Shaping an antibody against an HTH cro/C1-type domain-containing protein

A tyrosine is the lone aromatic residue in the site we are considering, set among leucines and charged side chains on the helices of a bacterial HTH cro/C1-type domain-containing protein. Our binder is an antibody Fv. Every structure here is predicted, and every binding outcome is inferred from those structures, never measured.

Here is the target: MKTTFGEYIRLLRNKNELTLTQLAAKLDLDSANLSKIENGKRDFDEKRLPKLAKIFKLNLTELRNEYVTDQIGKHIYETNCTKQLLQVAEEKAEYRRKLNKTLQA

Here is the starting design: VH: QVHLVQSGAEVKEPGSSVTVSCKASGGSLYEYTISWVRQAPGQGLEWMGGILLLRGKRTSAQRFQGRVTFTADESTTTVYMDLSSLRSDDTAVYYCARAKLKFAFAEKDESDEDRYSWGQGTLVTVSS VL: EIVMTQSPATLSLSSGERATLSCRASRSVGDDLAWYQQKPGQAPRLLIYDASNRATGFSARFAGSGSGTEFTLTISSLQSEDSAIYYCQQYVDGLLLTFGQGTKVEIK

Predicted starting complex, target first:
Amino acid sequence: MKTTFGEYIRLLRNKNELTLTQLAAKLDLDSANLSKIENGKRDFDEKRLPKLAKIFKLNLTELRNEYVTDQIGKHIYETNCTKQLLQVAEEKAEYRRKLNKTLQA
Amino acid sequence: QVHLVQSGAEVKEPGSSVTVSCKASGGSLYEYTISWVRQAPGQGLEWMGGILLLRGKRTSAQRFQGRVTFTADESTTTVYMDLSSLRSDDTAVYYCARAKLKFAFAEKDESDEDRYSWGQGTLVTVSS
Amino acid sequence: EIVMTQSPATLSLSSGERATLSCRASRSVGDDLAWYQQKPGQAPRLLIYDASNRATGFSARFAGSGSGTEFTLTISSLQSEDSAIYYCQQYVDGLLLTFGQGTKVEIK
């Protein structure tokens, strides 16, 4: 069953027996803000990913990948993006990769 | 290994209630969806409902609405199914089952049994 | 609610034959489909998950395929121990689960 990044934070918090207030304090957030993030009502700030990784002793690269895949999935859902449109989006991403290589070469 | 152990068989009078427990070993109840499924003698599998603690959700199948309640005790990693107003056609084997929540880069090396498991079943007999 | 419909109700074949079981969903379930094998007096046993992934302990004779609304379980060379009832099950929502009515596979 698929999940959101906010749900991943909630899972980490509960597995480590932390209250909402305790984790919010560790992240320099108030508990209401963290609650909204966990429920998917507010985006987690990417700048806080290193702190989240330190709190739960996670690999930052893997955590960032979890975050990014959720953000992409959310955008696909919100825009009703079709598989055809996703194919075009990937072609545009490849063009940007080639353009950056040309500019740096 | 991850196992679901259910409470023992019960014989009940019509009109009474039954509680079936399902204790999970290993992991947190927040890692799973827990479902209840029953099977009357000679019949197919019937989903009754379940609980998803991570989302704060409990759902029951419409035919059991008003008669079934699902609860959880996080400290003992145990979930409960309460079925009230029992009648003879509630005679069945009641199973708990769980499915692990899927995250993109976590838990990739888990066995199939760690991800999907069923309890051994609990026979509830409602006397006629 | 997503209704799962299996066909045929009973499949009676000789040992060594190829069995094909069908499962249709009333709405798309993507790849969130499982197949279960249940033998008399036993709990259901997970056979296929995520439409096509075979669970540990099952022979390569078992193969799942399909996505969306149409799914197939194939047993390439039917053995006597494969006699059972097979159920498909969707888990798109993870909490609203529905089962097909089952296909009984018998050896003549």

Antibody residues carry HC for the heavy chain or LC for the light, numbered sequentially along each; residues without a prefix are the target's. Initially, CDR-H3 lies across that tyrosine, Y8, between the target's N-terminal loop and the helix bearing E66. CDR-H1 and CDR-H2 meet the helical stretch from E7 to K15. Each trial is judged against the parent, the best design so far.

Might the LC D32Y variant be expected to bind the target more poorly? Yes, poorer binding is expected. The aspartate in CDR-L1 forms a salt bridge with K2, whereas the variant cannot be placed reliably on the target. A bulky neutral ring probably suits this spot less than an acid does. We keep the parent.

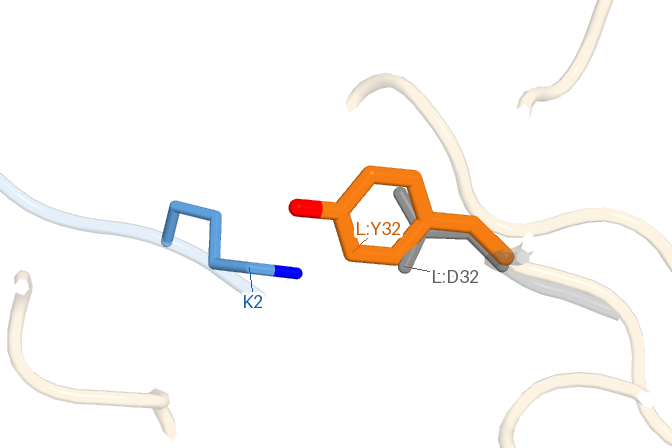
LC D32Y is overlaid on the parent's pose near K2, with the old side chain gray, the new one orange and target residues blue. Only one of the repeated predictions is pictured each time, with dashes for its possible hydrogen bonds; the text counts only contacts that most of the models share.

Would you say HC A106V makes a better or a worse binder? A far better one, by prediction. The alanine in CDR-H3 touches only Y8. Valine holds that contact, reaches E62 and E66, and makes a backbone hydrogen bond to E66. Its neighbors join in, HC F105 settling against E62 and HC E107 against Y8. The branched side chain seems to fill space between the helices that alanine leaves empty. This becomes the parent.

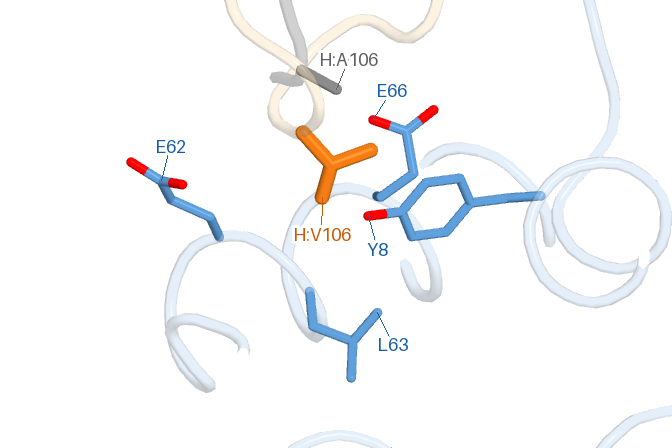
HC A106V is shown with Y8, E62, L63 and E66.

Is the variant with HC E31W and HC L101W a stronger binder? No, it is predicted to be much weaker, and we discard it. In the parent, HC E31 lies against L11 and K15, and HC L101 against M1 and T3. With both tryptophans, no dependable pose emerges. Crowding is plausible, but we cannot say which ring is responsible.

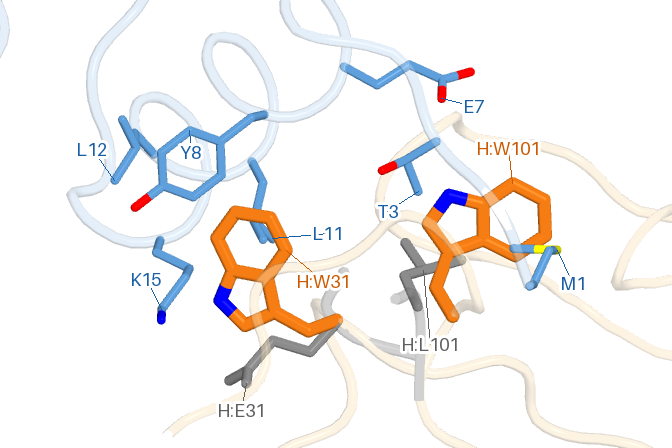
HC E31W and HC L101W are overlaid on the parent's pose, with target residues including M1, T3, L11 and K15.

Should we expect poorer binding from HC F103L together with LC D93S? Yes, far poorer binding is expected, so neither is kept. HC F103 sits centrally among T3, Y8, L11 and E66, while LC D93 in CDR-L3 only grazes M1. The variant's placement is uncertain. Losing the broad aromatic ring looks the likelier cause, though the edits are not separated.

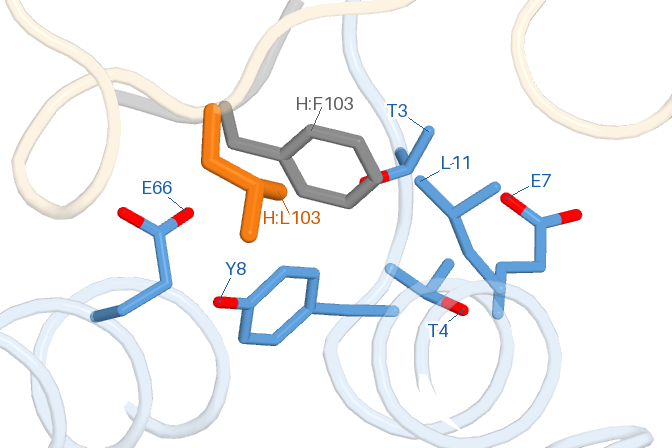
HC F103L is shown with T3, T4, E7, Y8, L11 and E66.

How would you judge HC Y30H with HC L101F, better or worse? Much worse in the prediction, and the parent stays. The tyrosine rests on N14 and the leucine on M1 and T3, but their replacements yield no trustworthy complex. Histidine may cover too little surface, phenylalanine may be too bulky beside the N-terminus, or both.

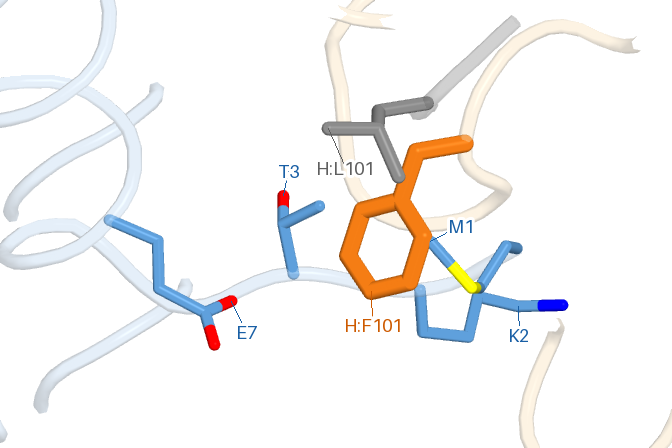
HC L101F is overlaid on the parent's pose near M1, K2, T3 and E7.

Is the HC Y30W variant a stronger binder? Yes, it is predicted to be stronger, and it becomes the parent. Tryptophan in this CDR-H1 position lies against N14 just as tyrosine does, while LC D32 loses its salt bridge to K2. A wider ring may cover the helix more fully, but the contacts alone do not explain the gain.

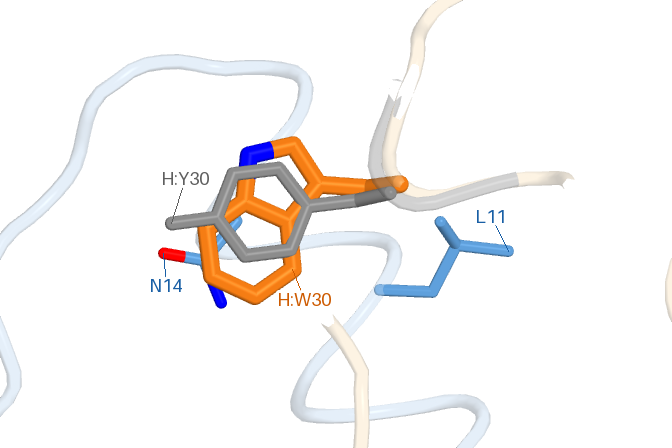
HC Y30W is shown with L11 and N14.

Might HC L101I with LC D32E be expected to bind more poorly? No, the pair should bind better, and both edits go forward. Isoleucine keeps leucine's contact with M1. Glutamate, a carbon longer than the now unengaged aspartate, hydrogen-bonds to the M1 backbone. Elsewhere HC S28 meets K15, HC W30 meets R10 and HC F103 meets E7, although HC K102 gives up its backbone hydrogen bond with M1. The interface appears to resettle, and neither edit can claim the credit alone.

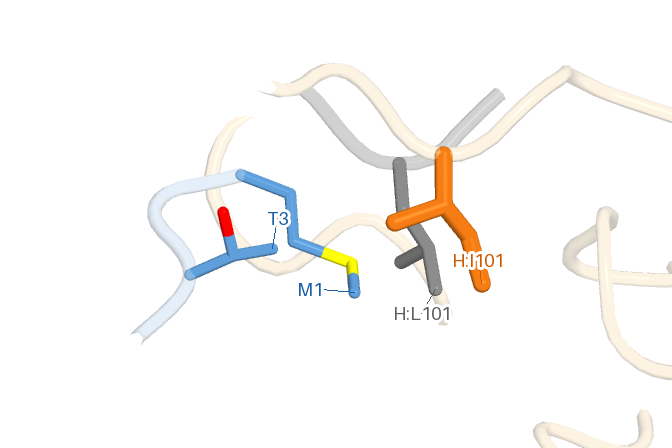
HC L101I is shown with M1 and T3.

Does HC F103E turn this into a better or a worse binder? A far worse one, as modelled, so phenylalanine stays. Its ring is surrounded by T3, E7, Y8, L11 and E66, and with glutamate the antibody finds no convincing position. We can infer a double cost: lost nonpolar packing, and a negative charge brought close to E7 and E66.

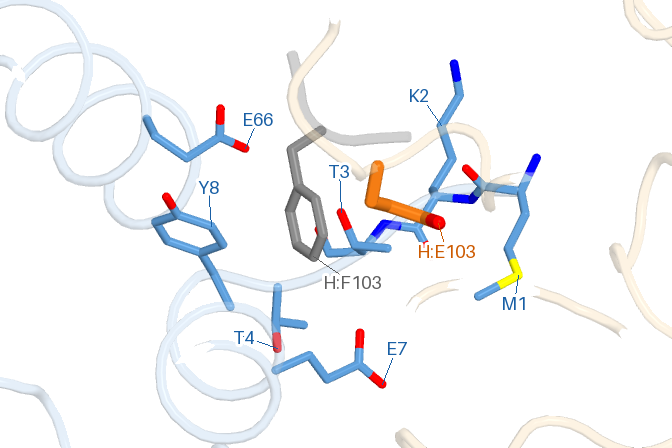
HC F103E is overlaid on the parent's pose, with target residues including T3, E7, Y8 and E66.

Does HC V106M give a stronger binder? No, it is predicted to bind about as well. Methionine retains valine's contacts with Y8, E62 and E66 and extends to L58 and L63. However, HC E107 loses its packing and hydrogen bond with Y8 and its salt bridge with K15. The gains and losses may cancel, and we keep valine.

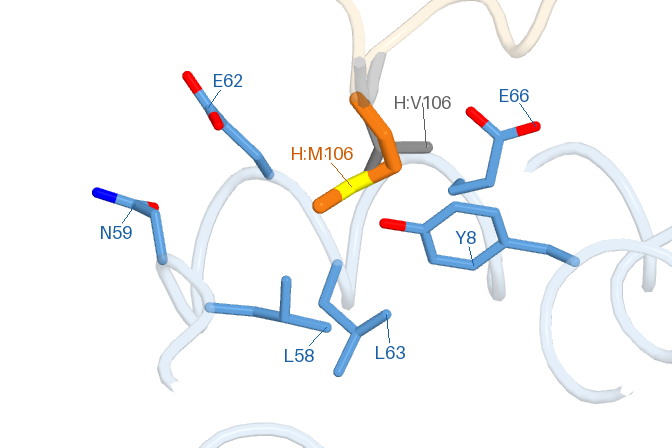
HC V106M is shown with Y8, L58, N59, E62, L63 and E66.

Would you expect HC L54S to bind more poorly? Yes, much poorer binding is expected, and the parent stands. This CDR-H2 leucine nestles against E7, R10 and L11, with a backbone hydrogen bond to R10. The serine variant has no reliable pose. Presumably a small polar side chain cannot cover L11 and the nonpolar stems of its charged neighbors.

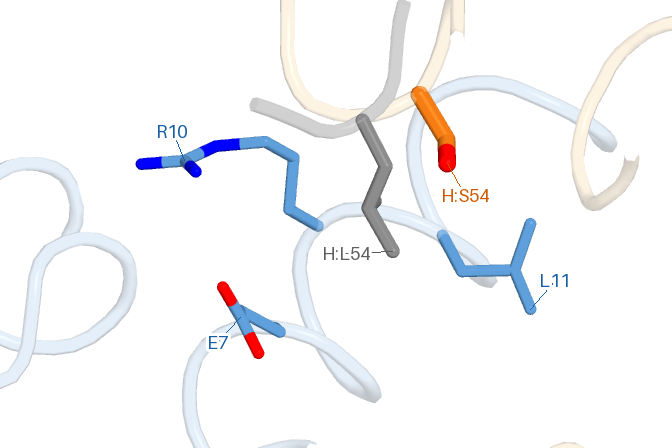
HC L54S is overlaid on the parent's pose near E7, R10 and L11.

What is your assessment of HC W30Y with HC V106A, better or worse? Predicted binding is worse, so we decline both reversions. Tyrosine keeps N14 but loses R10. Alanine keeps Y8 and has a backbone hydrogen bond to E66, yet no longer packs against E62 or E66. Their shares are unknown, but the result agrees with the earlier single edits.

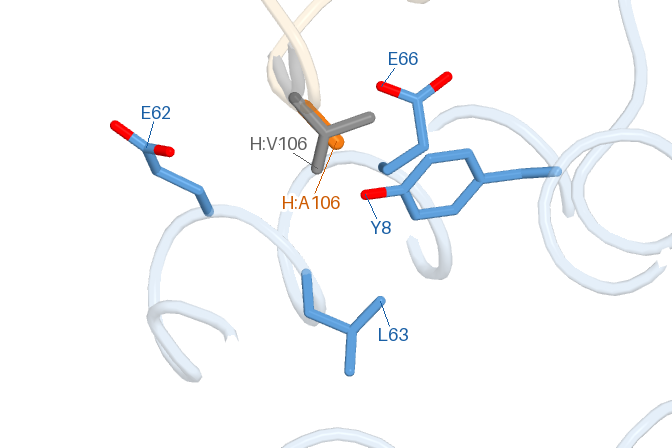
HC V106A is shown with Y8, E62, L63 and E66.

Is the variant carrying HC L52R and HC F105N a stronger binder? No, it is computed to be far weaker, and we set it aside. HC L52 touches M1, while HC F105 lies along N65, E66 and T69 and makes a backbone hydrogen bond to E66. The variant cannot be positioned with confidence. Both edits exchange a hydrophobic side chain for a polar one, and either could be responsible.

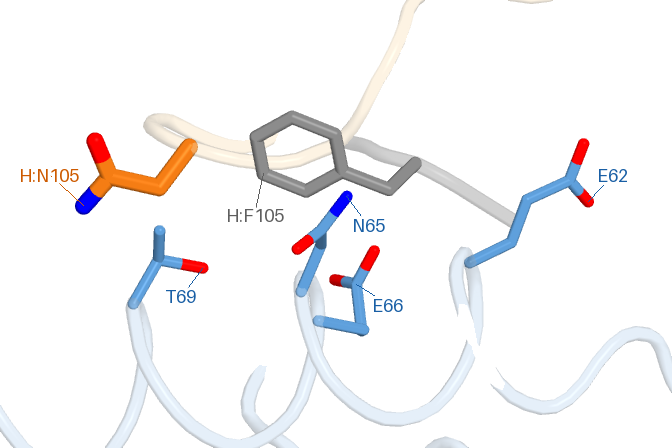
HC F105N is overlaid on the parent's pose near E62, N65, E66 and T69.

Might HC E31Y be expected to bind more poorly? Yes, the predicted loss is large, and glutamate stays. In the parent it rests against L11 and K15 and forms a salt bridge with that lysine. Tyrosine leaves the complex ill defined, perhaps because it removes the charge pairing while adding bulk.

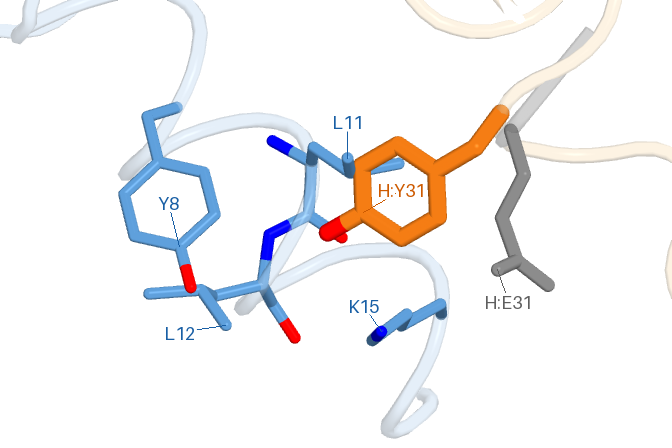
HC E31Y is overlaid on the parent's pose near Y8, L11, L12 and K15.

Would you call the HC I101M variant a better or a worse binder? A worse one, by prediction, so isoleucine remains. Methionine touches T3 as well as M1, and HC K102 regains its backbone hydrogen bond with M1. But HC F103 loses E7, and LC V92 loses its own backbone hydrogen bond with M1. The longer side chain may shift the target's N-terminus away from the light chain.

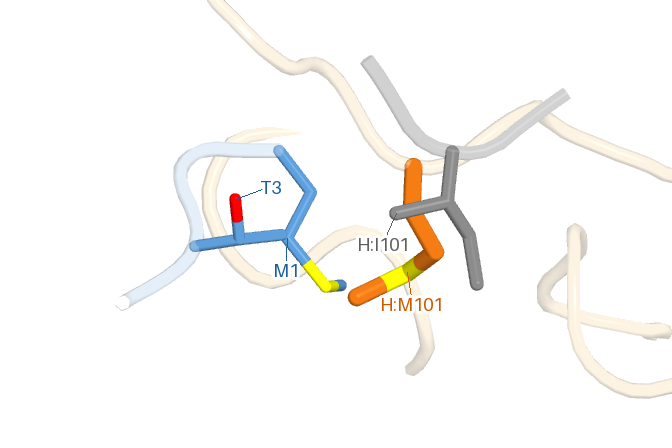
HC I101M is shown with M1 and T3.

The best design overall carries HC Y30W, HC L101I, HC A106V and LC D32E. It is predicted to bind far better than the start, with a confidently modelled interface.

Here is its sequence: VH: QVHLVQSGAEVKEPGSSVTVSCKASGGSLWEYTISWVRQAPGQGLEWMGGILLLRGKRTSAQRFQGRVTFTADESTTTVYMDLSSLRSDDTAVYYCARAKIKFAFVEKDESDEDRYSWGQGTLVTVSS VL: EIVMTQSPATLSLSSGERATLSCRASRSVGDELAWYQQKPGQAPRLLIYDASNRATGFSARFAGSGSGTEFTLTISSLQSEDSAIYYCQQYVDGLLLTFGQGTKVEIK

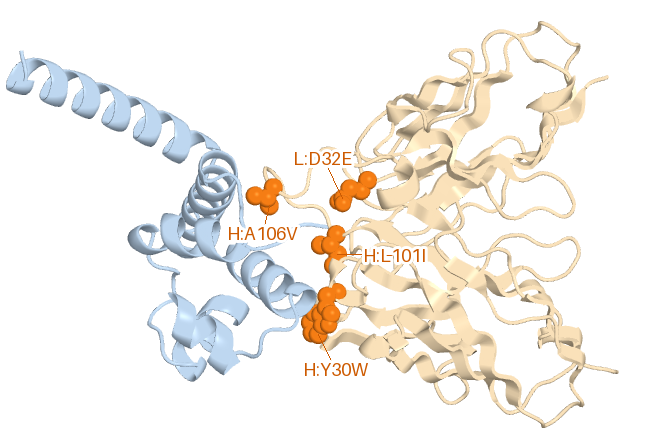
The final complex has the target in pale blue, the binder in pale orange and the side chains that differ from the start as orange spheres.

What, then, does this target want? The predictions favor a hydrophobic CDR-H3 across Y8 and E66, with phenylalanine at HC 103 and more than a methyl group at HC 106, where valine suffices and methionine does about as well. Along the helix bearing L11, they favor leucine at HC 54, tryptophan at HC 30 and an acid at HC 31 facing K15. Around M1, they favor isoleucine at HC 101 paired with glutamate at LC 32. Keeping HC L52 and HC F105 also looks prudent, though they are only tested together.

They disfavor an acid at HC 103, a small polar residue at HC 54, methionine at HC 101, and aromatic rings replacing the acids at HC 31 or LC 32. Rings at HC 101 are suspect too, but appear only alongside other edits.